# An antibody Fv against Serratia acyl carrier protein

The starting design is an antibody Fv whose heavy and light chains both contact the target, an acyl carrier protein from Serratia. All structures and changes in binding described here come from computation, not measurement.

Target sequence: METIGQRVLGTLAKLQGINKSNMSIDADFFFDLEMDSLDRVEALTLLEQEFGMTIPLADAAKFSRVRDVVDYLTPHLSGV

Starting design: VH: DVQLQESGPGLVKPSQSLSLTCTVTGYSITGVNSLNWIRQFPGNKLEWMGYIKRDGRTYYNPSLKSRISITRDTSKNQFFLQLNSVTTEDTATYYCAILVNGSQYWGQGTLVTVSA VL: DIVLTQSPTIMSVSPGEKVTLTCSASSSAVLPINYWYQQKPGSSPKVWIYSASNLASGVPARFSGSGSGTSYSLTISSMEAEDAASYFCLQDYLANFTFGGGTKLELK

Predicted structure:
Amino acid sequence: METIGQRVLGTLAKLQGINKSNMSIDADFFFDLEMDSLDRVEALTLLEQEFGMTIPLADAAKFSRVRDVVDYLTPHLSGV
Amino acid sequence: DVQLQESGPGLVKPSQSLSLTCTVTGYSITGVNSLNWIRQFPGNKLEWMGYIKRDGRTYYNPSLKSRISITRDTSKNQFFLQLNSVTTEDTATYYCAILVNGSQYWGQGTLVTVSA
Amino acid sequence: DIVLTQSPTIMSVSPGEKVTLTCSASSSAVLPINYWYQQKPGSSPKVWIYSASNLASGVPARFSGSGSGTSYSLTISSMEAEDAASYFCLQDYLANFTFGGGTKLELK
């Protein structure tokens, strides 16, 4: 069973065309992942599809690194 | 070390095409997410002209879209700018740039003057 | 198209003074990435601040960035001689990169 972190890394690594084992959960979207604004919109769409949910743009705008996505998703998927 | 060098004619006549080459050493351009061209006009204003992504998609400044083409040759580790139908308004210093491992690398720039 | 306006065009500041440079967008973009570049005469621009508030590697801690929506700023807590340069804001919006007109920061 994959963790939320492993699923996020897998989704983003697929978009980037790299192996997820080469992506740190602390990777910065700009300097480490080299994502431009269009890449970030595409990543958001893929994350919404992977987790079957909508991520409001105002929340997505706060993401700076992969861990921010994981931290955001964790309470939404825990069934609180 | 990663280095970029622009090359091409420094003088181009109006209505002709401007062609520049960026030669990259110290890193394979196949590993770079985007290969960029930027220019700086007299008076220091900057314009991001466009770029080509790793997957081959190109994105151009809308003001240049009908005149610009960016291509690459991965076997030579080079990428190219072509700007058609130039006018004196295209006189600028032209830079190529890439982002590698969290660092942004620019060429030193090359001045292109468009003059009759 | 979104226009980035930087004011003033030239700013003269004494050593040790606080500096605030501003960048205003003509309209709000969805999920933009905002940058500041520093350029000294004879050199290419260097990314200084990325994603509105993150310092690029090697940038002194006296620099900071802030902003969202249509309003962005770069702050130097205490002006140093080496900070004299031109500063440009840049916005990346859906692969459309737009520079501001720049502010030349001079040491008084």

Numbering is sequential along each chain. Binder residues are marked heavy or light, and all others belong to the target.

The heavy chain faces an acidic stretch: heavy N33 and L99 meet E34, heavy K53 forms salt bridges with D36 and D39, and heavy R57 pairs with E42. Light CDR-L3 sits against S37 and L38, light L31 rests on V41, A60 and A61, and light Y35 and Y50 cover F30. Each variant is built on, and compared with, the best design so far, called the template.

## CDR-L3 and the helix starting at S37

Relative to the template, light D92E, L94I and A95G are predicted to disfavor complex formation. In the template, light D92 and the light L94 backbone hydrogen-bond with S37, while light L94 and A95 touch L38. The variant has no reliable pose, so its contacts cannot explain the result.

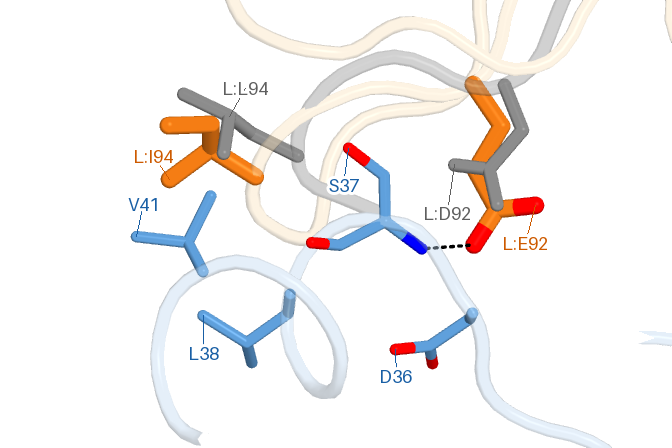
Light D92E and L94I near D36, S37, L38 and V41, with old side chains gray, new ones orange and target residues blue. Dashes in these pictures mark polar contacts in a single prediction; only those that persist from model to model count as bonds in the text.

Light D92R with L94Y gives what is probably a far worse binder. Arginine might seem suited to the nearby D36, but it replaces a short side chain that hydrogen-bonds to the S37 backbone. Crowding is possible, though again no dependable pose emerges.

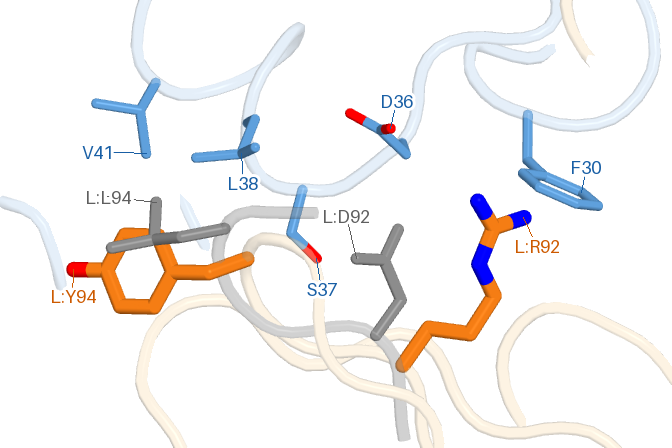
Light L94Y and D92R near F30, D36, S37, L38 and V41.

## The F30 and F31 patch and the acidic stretch

The variant carrying heavy S34I and light Y50E outperforms the template in predicted binding. Heavy S34 had no steady contact, whereas isoleucine lies against E34 and hydrogen-bonds to it through its backbone. Light E50 keeps the tyrosine's F30 contact and adds F31 and a salt bridge to R40, despite sitting near the like-charged D28. Either mutation could supply the gain, and both enter the template.

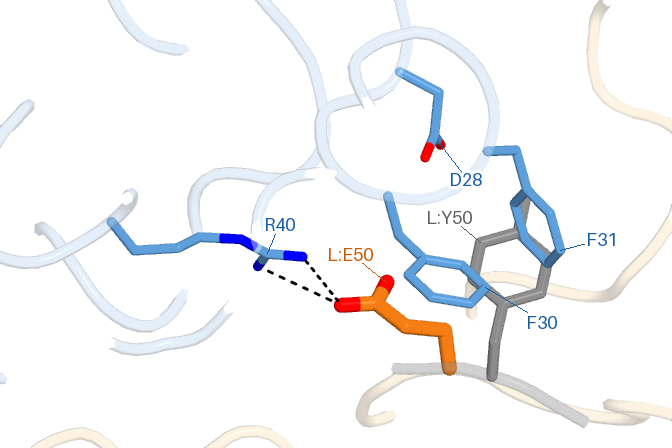
Light Y50E with D28, F30, F31 and R40.

In a word, the prediction for heavy V32G with Q104E is worse. Heavy position 32 only grazes E34 either way, and heavy E104 just brushes F30 and F31. The cost may be indirect, since light V47 and E50 leave F30 and the salt bridge to R40 disappears.

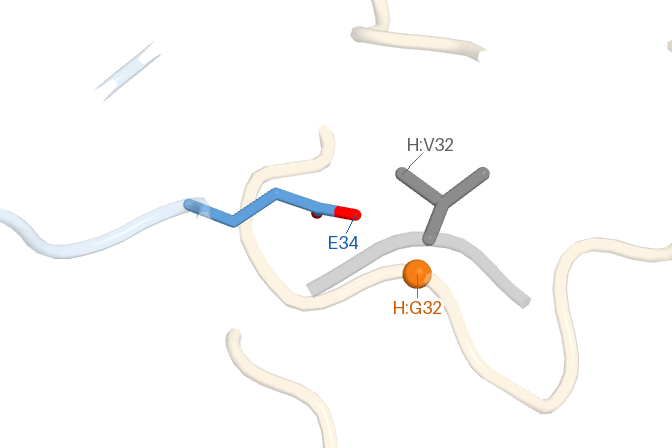
Heavy V32G beside E34.

With heavy K53D, heavy R54I and light N54Y, the target is expected to be held far more weakly. The replaced residues provide salt bridges to D36 and D39, a hydrogen bond to the Q16 backbone and another to D28, respectively. No reliable pose is found, but an aspartate facing two aspartates is a plausible source of repulsion.

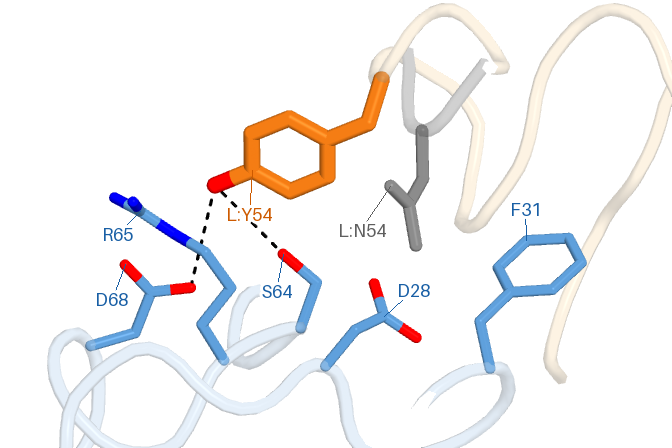
Light N54Y with D28, F31, S64, R65 and D68.

Light Y35I on its own is predicted to favor complex formation. Tyrosine touches F30, whereas isoleucine reaches both F30 and F31. Heavy I34 also gains F30 and light L31 gains R40, although heavy G102 loses its backbone bond to F31. A compact hydrophobic side chain may let the two target rings settle better between the chains. This mutation joins the template.

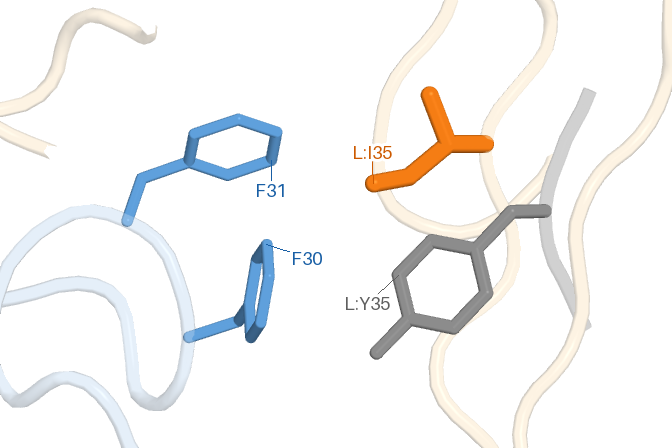
Light Y35I against F30 and F31.

## CDR-H3 and the neighboring light loops

Combining heavy G102L, light L31T and light E50W probably makes a far worse binder. Heavy L102 trades a backbone hydrogen bond to D32 for packing on F31 and D32, and light W50 lies against D28 and F31. Light L31 spans R40, V41, L57, A60 and A61, but threonine retains only R40. That lost coverage is one likely cost.

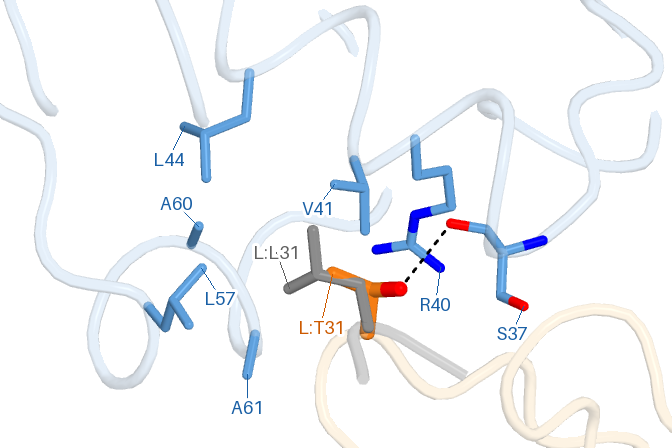
Light L31T with S37, R40, V41, L44, L57, A60 and A61.

The variant with heavy G31E and light F97Y underperforms the template in modelled binding. Heavy position 31 remains marginal to E34, though it now brings a like charge. Light Y97 keeps the phenylalanine's F30 contact but loses D36, and heavy I34 slips off F30. The added hydroxyl may fit this spot poorly.

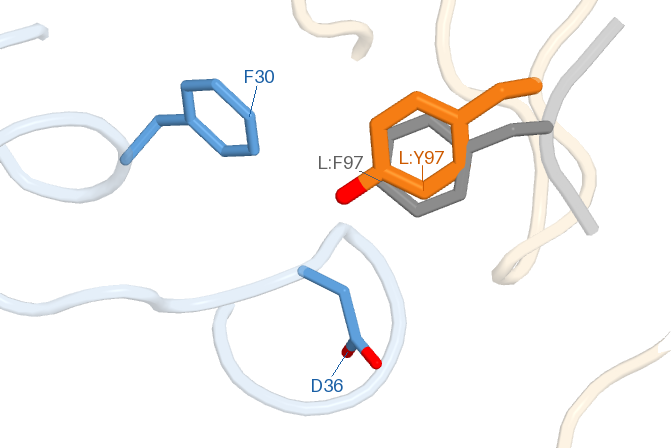
Light F97Y beside F30 and D36.

For heavy K53I, heavy L99A and light A95I, the computed verdict is much worse. Isoleucine cannot reproduce the salt bridges of heavy K53, and alanine has little of the reach that lets heavy L99 cover F30, F31 and E34. Light A95 had only faint contacts. Without a trustworthy pose, the causes remain inferred.

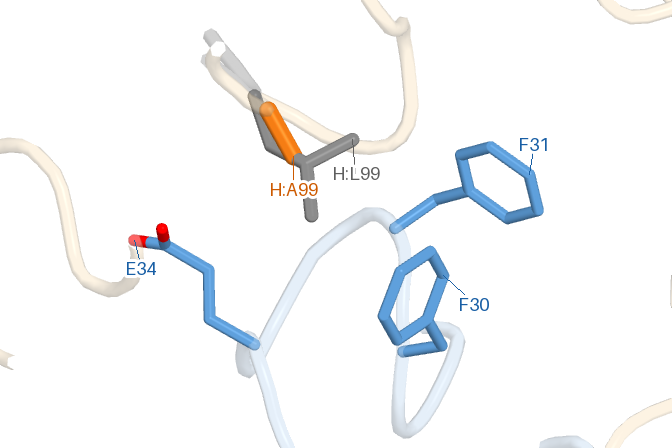
Heavy L99A with F30, F31 and E34, the variant laid onto the template's pose.

Should heavy L99K and light F97L be adopted, the predicted hold on the target weakens sharply. Heavy K99 keeps F30 and E34 but loses F31, and forms no salt bridge in return. Light L97 has no steady contact where phenylalanine met F30 and D36, and heavy I34 also loses packing. Together the mutations seem to thin the hydrophobic lining around the target rings.

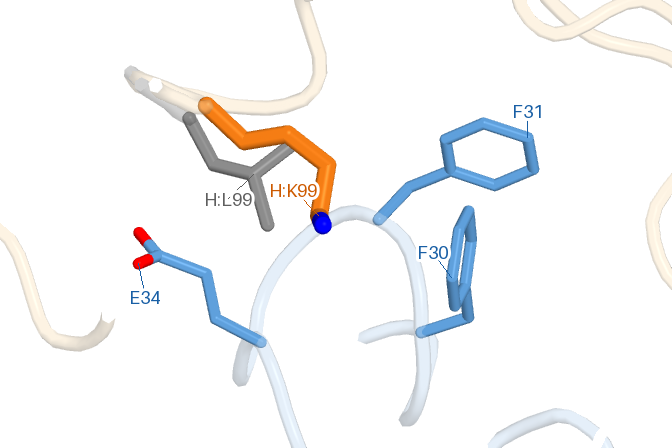
Heavy L99K with F30, F31 and E34.

## CDR-L1 and CDR-H2

Light V30D appears to leave predicted complex formation about unchanged. Valine touches V41, while aspartate touches L57 instead, and light A95 gains contacts with S37 and L38. Tolerance of so different a side chain suggests a peripheral position. The template keeps valine.

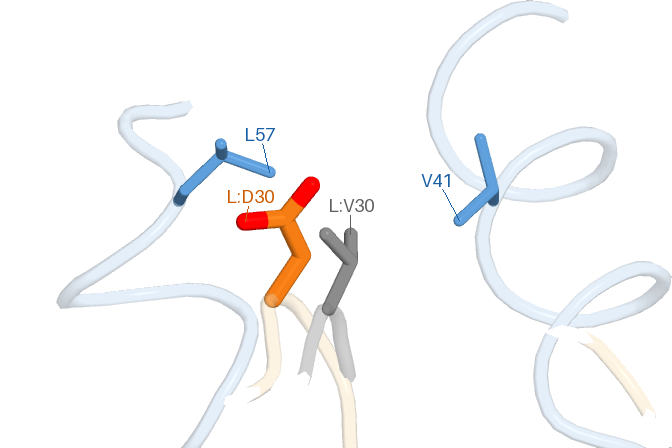
Light V30D near V41 and L57.

Heavy Y59A paired with light L31R is probably a far worse binder. Heavy A59 loses the tyrosine's contact with L38. Light R31 gives up the leucine's hydrophobic contacts, touching S37 and bringing its positive charge close to R40. Both lost packing and repulsion could contribute.

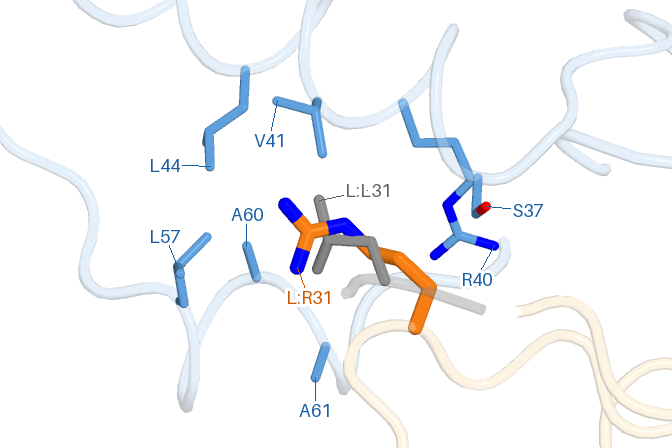
Light L31R with S37, R40, V41, L44, L57, A60 and A61.

A variant bearing light I33K, I35W and Y93Q falls short of the template in predicted binding. Light K33 exchanges F30 packing for a salt bridge with D28. Light W35 still meets F30 and F31, but heavy I34 loses F30, and light position 93 stays marginal to S37. The new charge pair apparently does not repay the disturbance around F30.

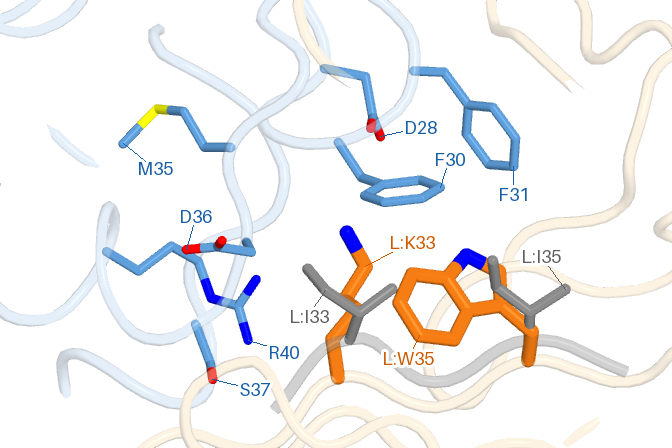
Light I33K and I35W with D28, F30, F31, M35, D36, S37 and R40.

The prediction for heavy R54G, light L31F and light L94Y comes down to one word: better. Light F31 keeps R40, V41 and A60 and reaches L44, while releasing L57 and A61. Light Y94 preserves the leucine's L38 contact and backbone bond to S37. Heavy G54 gives up the bond to Q16, but heavy N33 and K53 now engage G17, perhaps because the loop can approach more closely.

No single mutation can take the credit, and all three enter the template. Light L94Y's presence here suggests that light D92R drove the earlier loss, although the backgrounds differ.

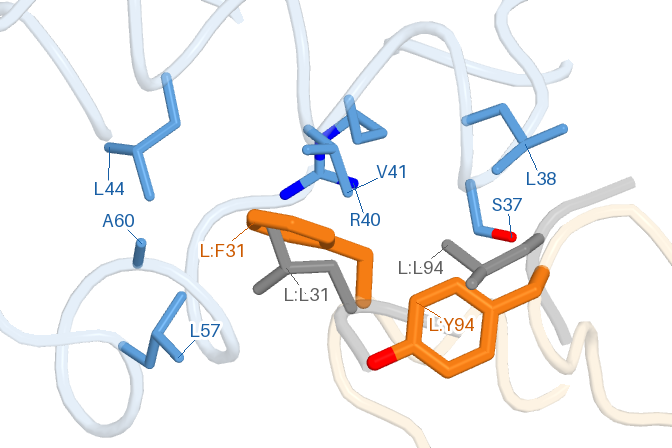
Light L31F and L94Y with S37, L38, R40, V41, L44, L57 and A60.

With heavy D55N and light F31Q, the target is expected to be held about as tightly. Heavy position 55 touches G17 either way. Light Q31 loses L44 but keeps R40, V41 and A60 and hydrogen-bonds to the L57 backbone. Covering this surface may therefore matter more than having an aromatic ring. The template stays as it is.

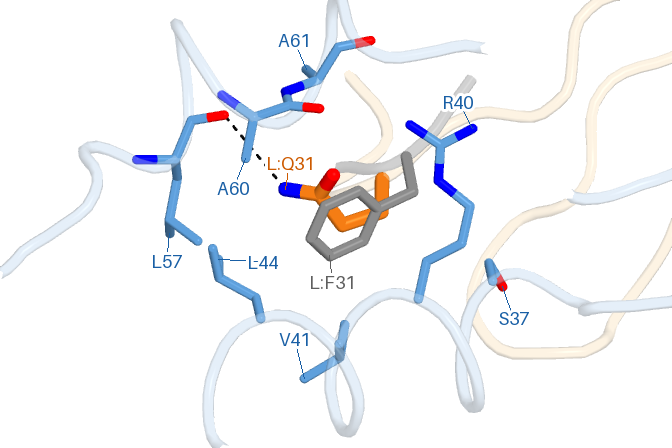
Light F31Q with S37, R40, V41, L44, L57, A60 and A61.

## Where the heavy and light chains meet

Relative to the template, heavy G102V and light F97N are predicted to strongly disfavor complex formation. Heavy V102 rests on D32, which glycine scarcely reaches, while light N97 loses both F30 and D36. Heavy N33 also leaves G17 and I18. As with leucine at light 97, removing the ring may leave a gap, though added bulk at heavy 102 could also matter.

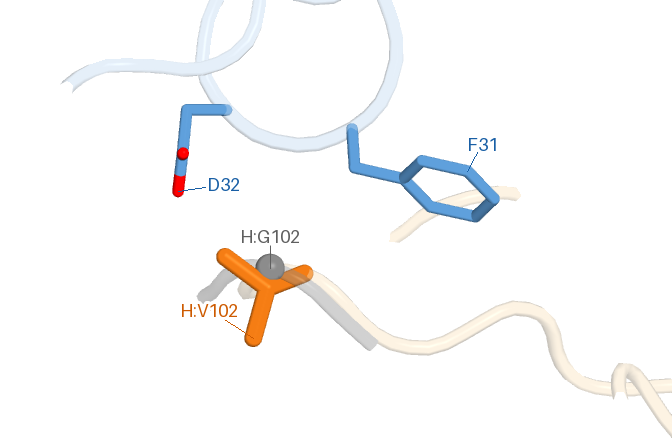
Heavy G102V beside F31 and D32.

Heavy I34H, heavy Y51W and light A95R together probably give a worse binder. Light R95 adds salt bridges to D36 and D39 while keeping the alanine's contacts, but heavy R57 loses its own bridge to D39. Heavy H34 stays on E34 and loses F30, and heavy W51 touches D36 without the tyrosine's hydrogen bond. The extra charge pairing seems insufficient to offset these losses.

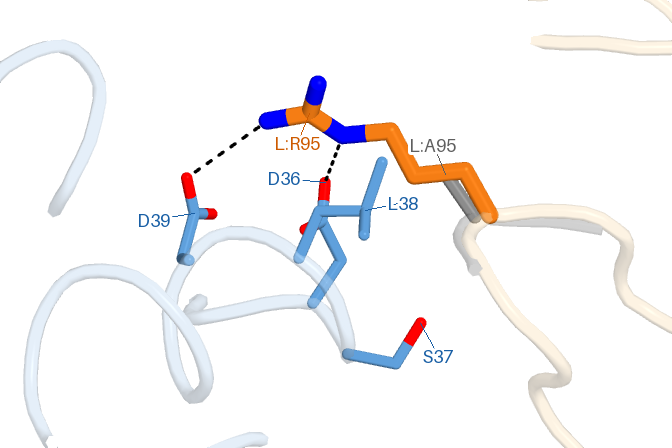
Light A95R with D36, S37, L38 and D39.

## The resulting interface

The best design carries heavy S34I and R54G with light L31F, Y35I, Y50E and L94Y. Its modelled interface is confident, and it is predicted to bind far better than the start.

Final design: VH: DVQLQESGPGLVKPSQSLSLTCTVTGYSITGVNILNWIRQFPGNKLEWMGYIKGDGRTYYNPSLKSRISITRDTSKNQFFLQLNSVTTEDTATYYCAILVNGSQYWGQGTLVTVSA VL: DIVLTQSPTIMSVSPGEKVTLTCSASSSAVFPINIWYQQKPGSSPKVWIESASNLASGVPARFSGSGSGTSYSLTISSMEAEDAASYFCLQDYYANFTFGGGTKLELK

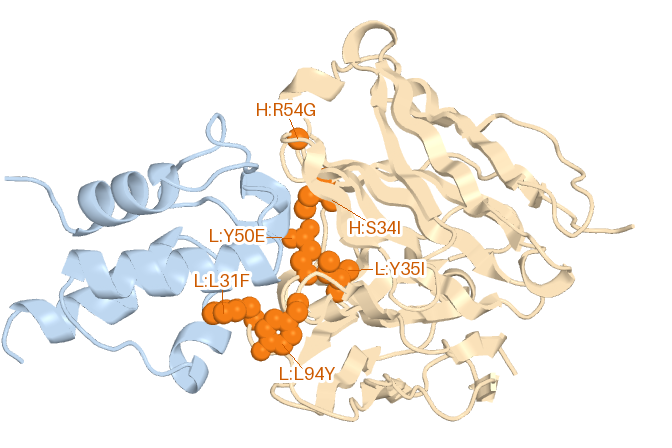
The final complex, with the target pale blue, the binder pale orange and side chains that differ from the start as orange spheres.

The predictions favor a hydrophobic lining around the target's F30 and F31, built from heavy I34 and L99 and light I33, I35 and F97. The clearest evidence is for isoleucine over tyrosine at light 35, since most other positions change only in combination.

Along the acidic stretch, they favor positive charges at heavy 53 and 57 and the hydrogen-bonding tyrosine at heavy 51. Around S37 and L38, the preferred arrangement keeps the short light D92, the backbone bonds of light 94 and 95, and heavy Y59. Light 31 appears to need an uncharged side chain long enough to cover V41 and A60, such as leucine, phenylalanine or glutamine, while light 30 is more permissive.

The predictions argue against replacing heavy K53, heavy L99 or light F97, enlarging heavy G102, or putting threonine or arginine at light 31. They also discourage gaining a salt bridge at the expense of packing on F30.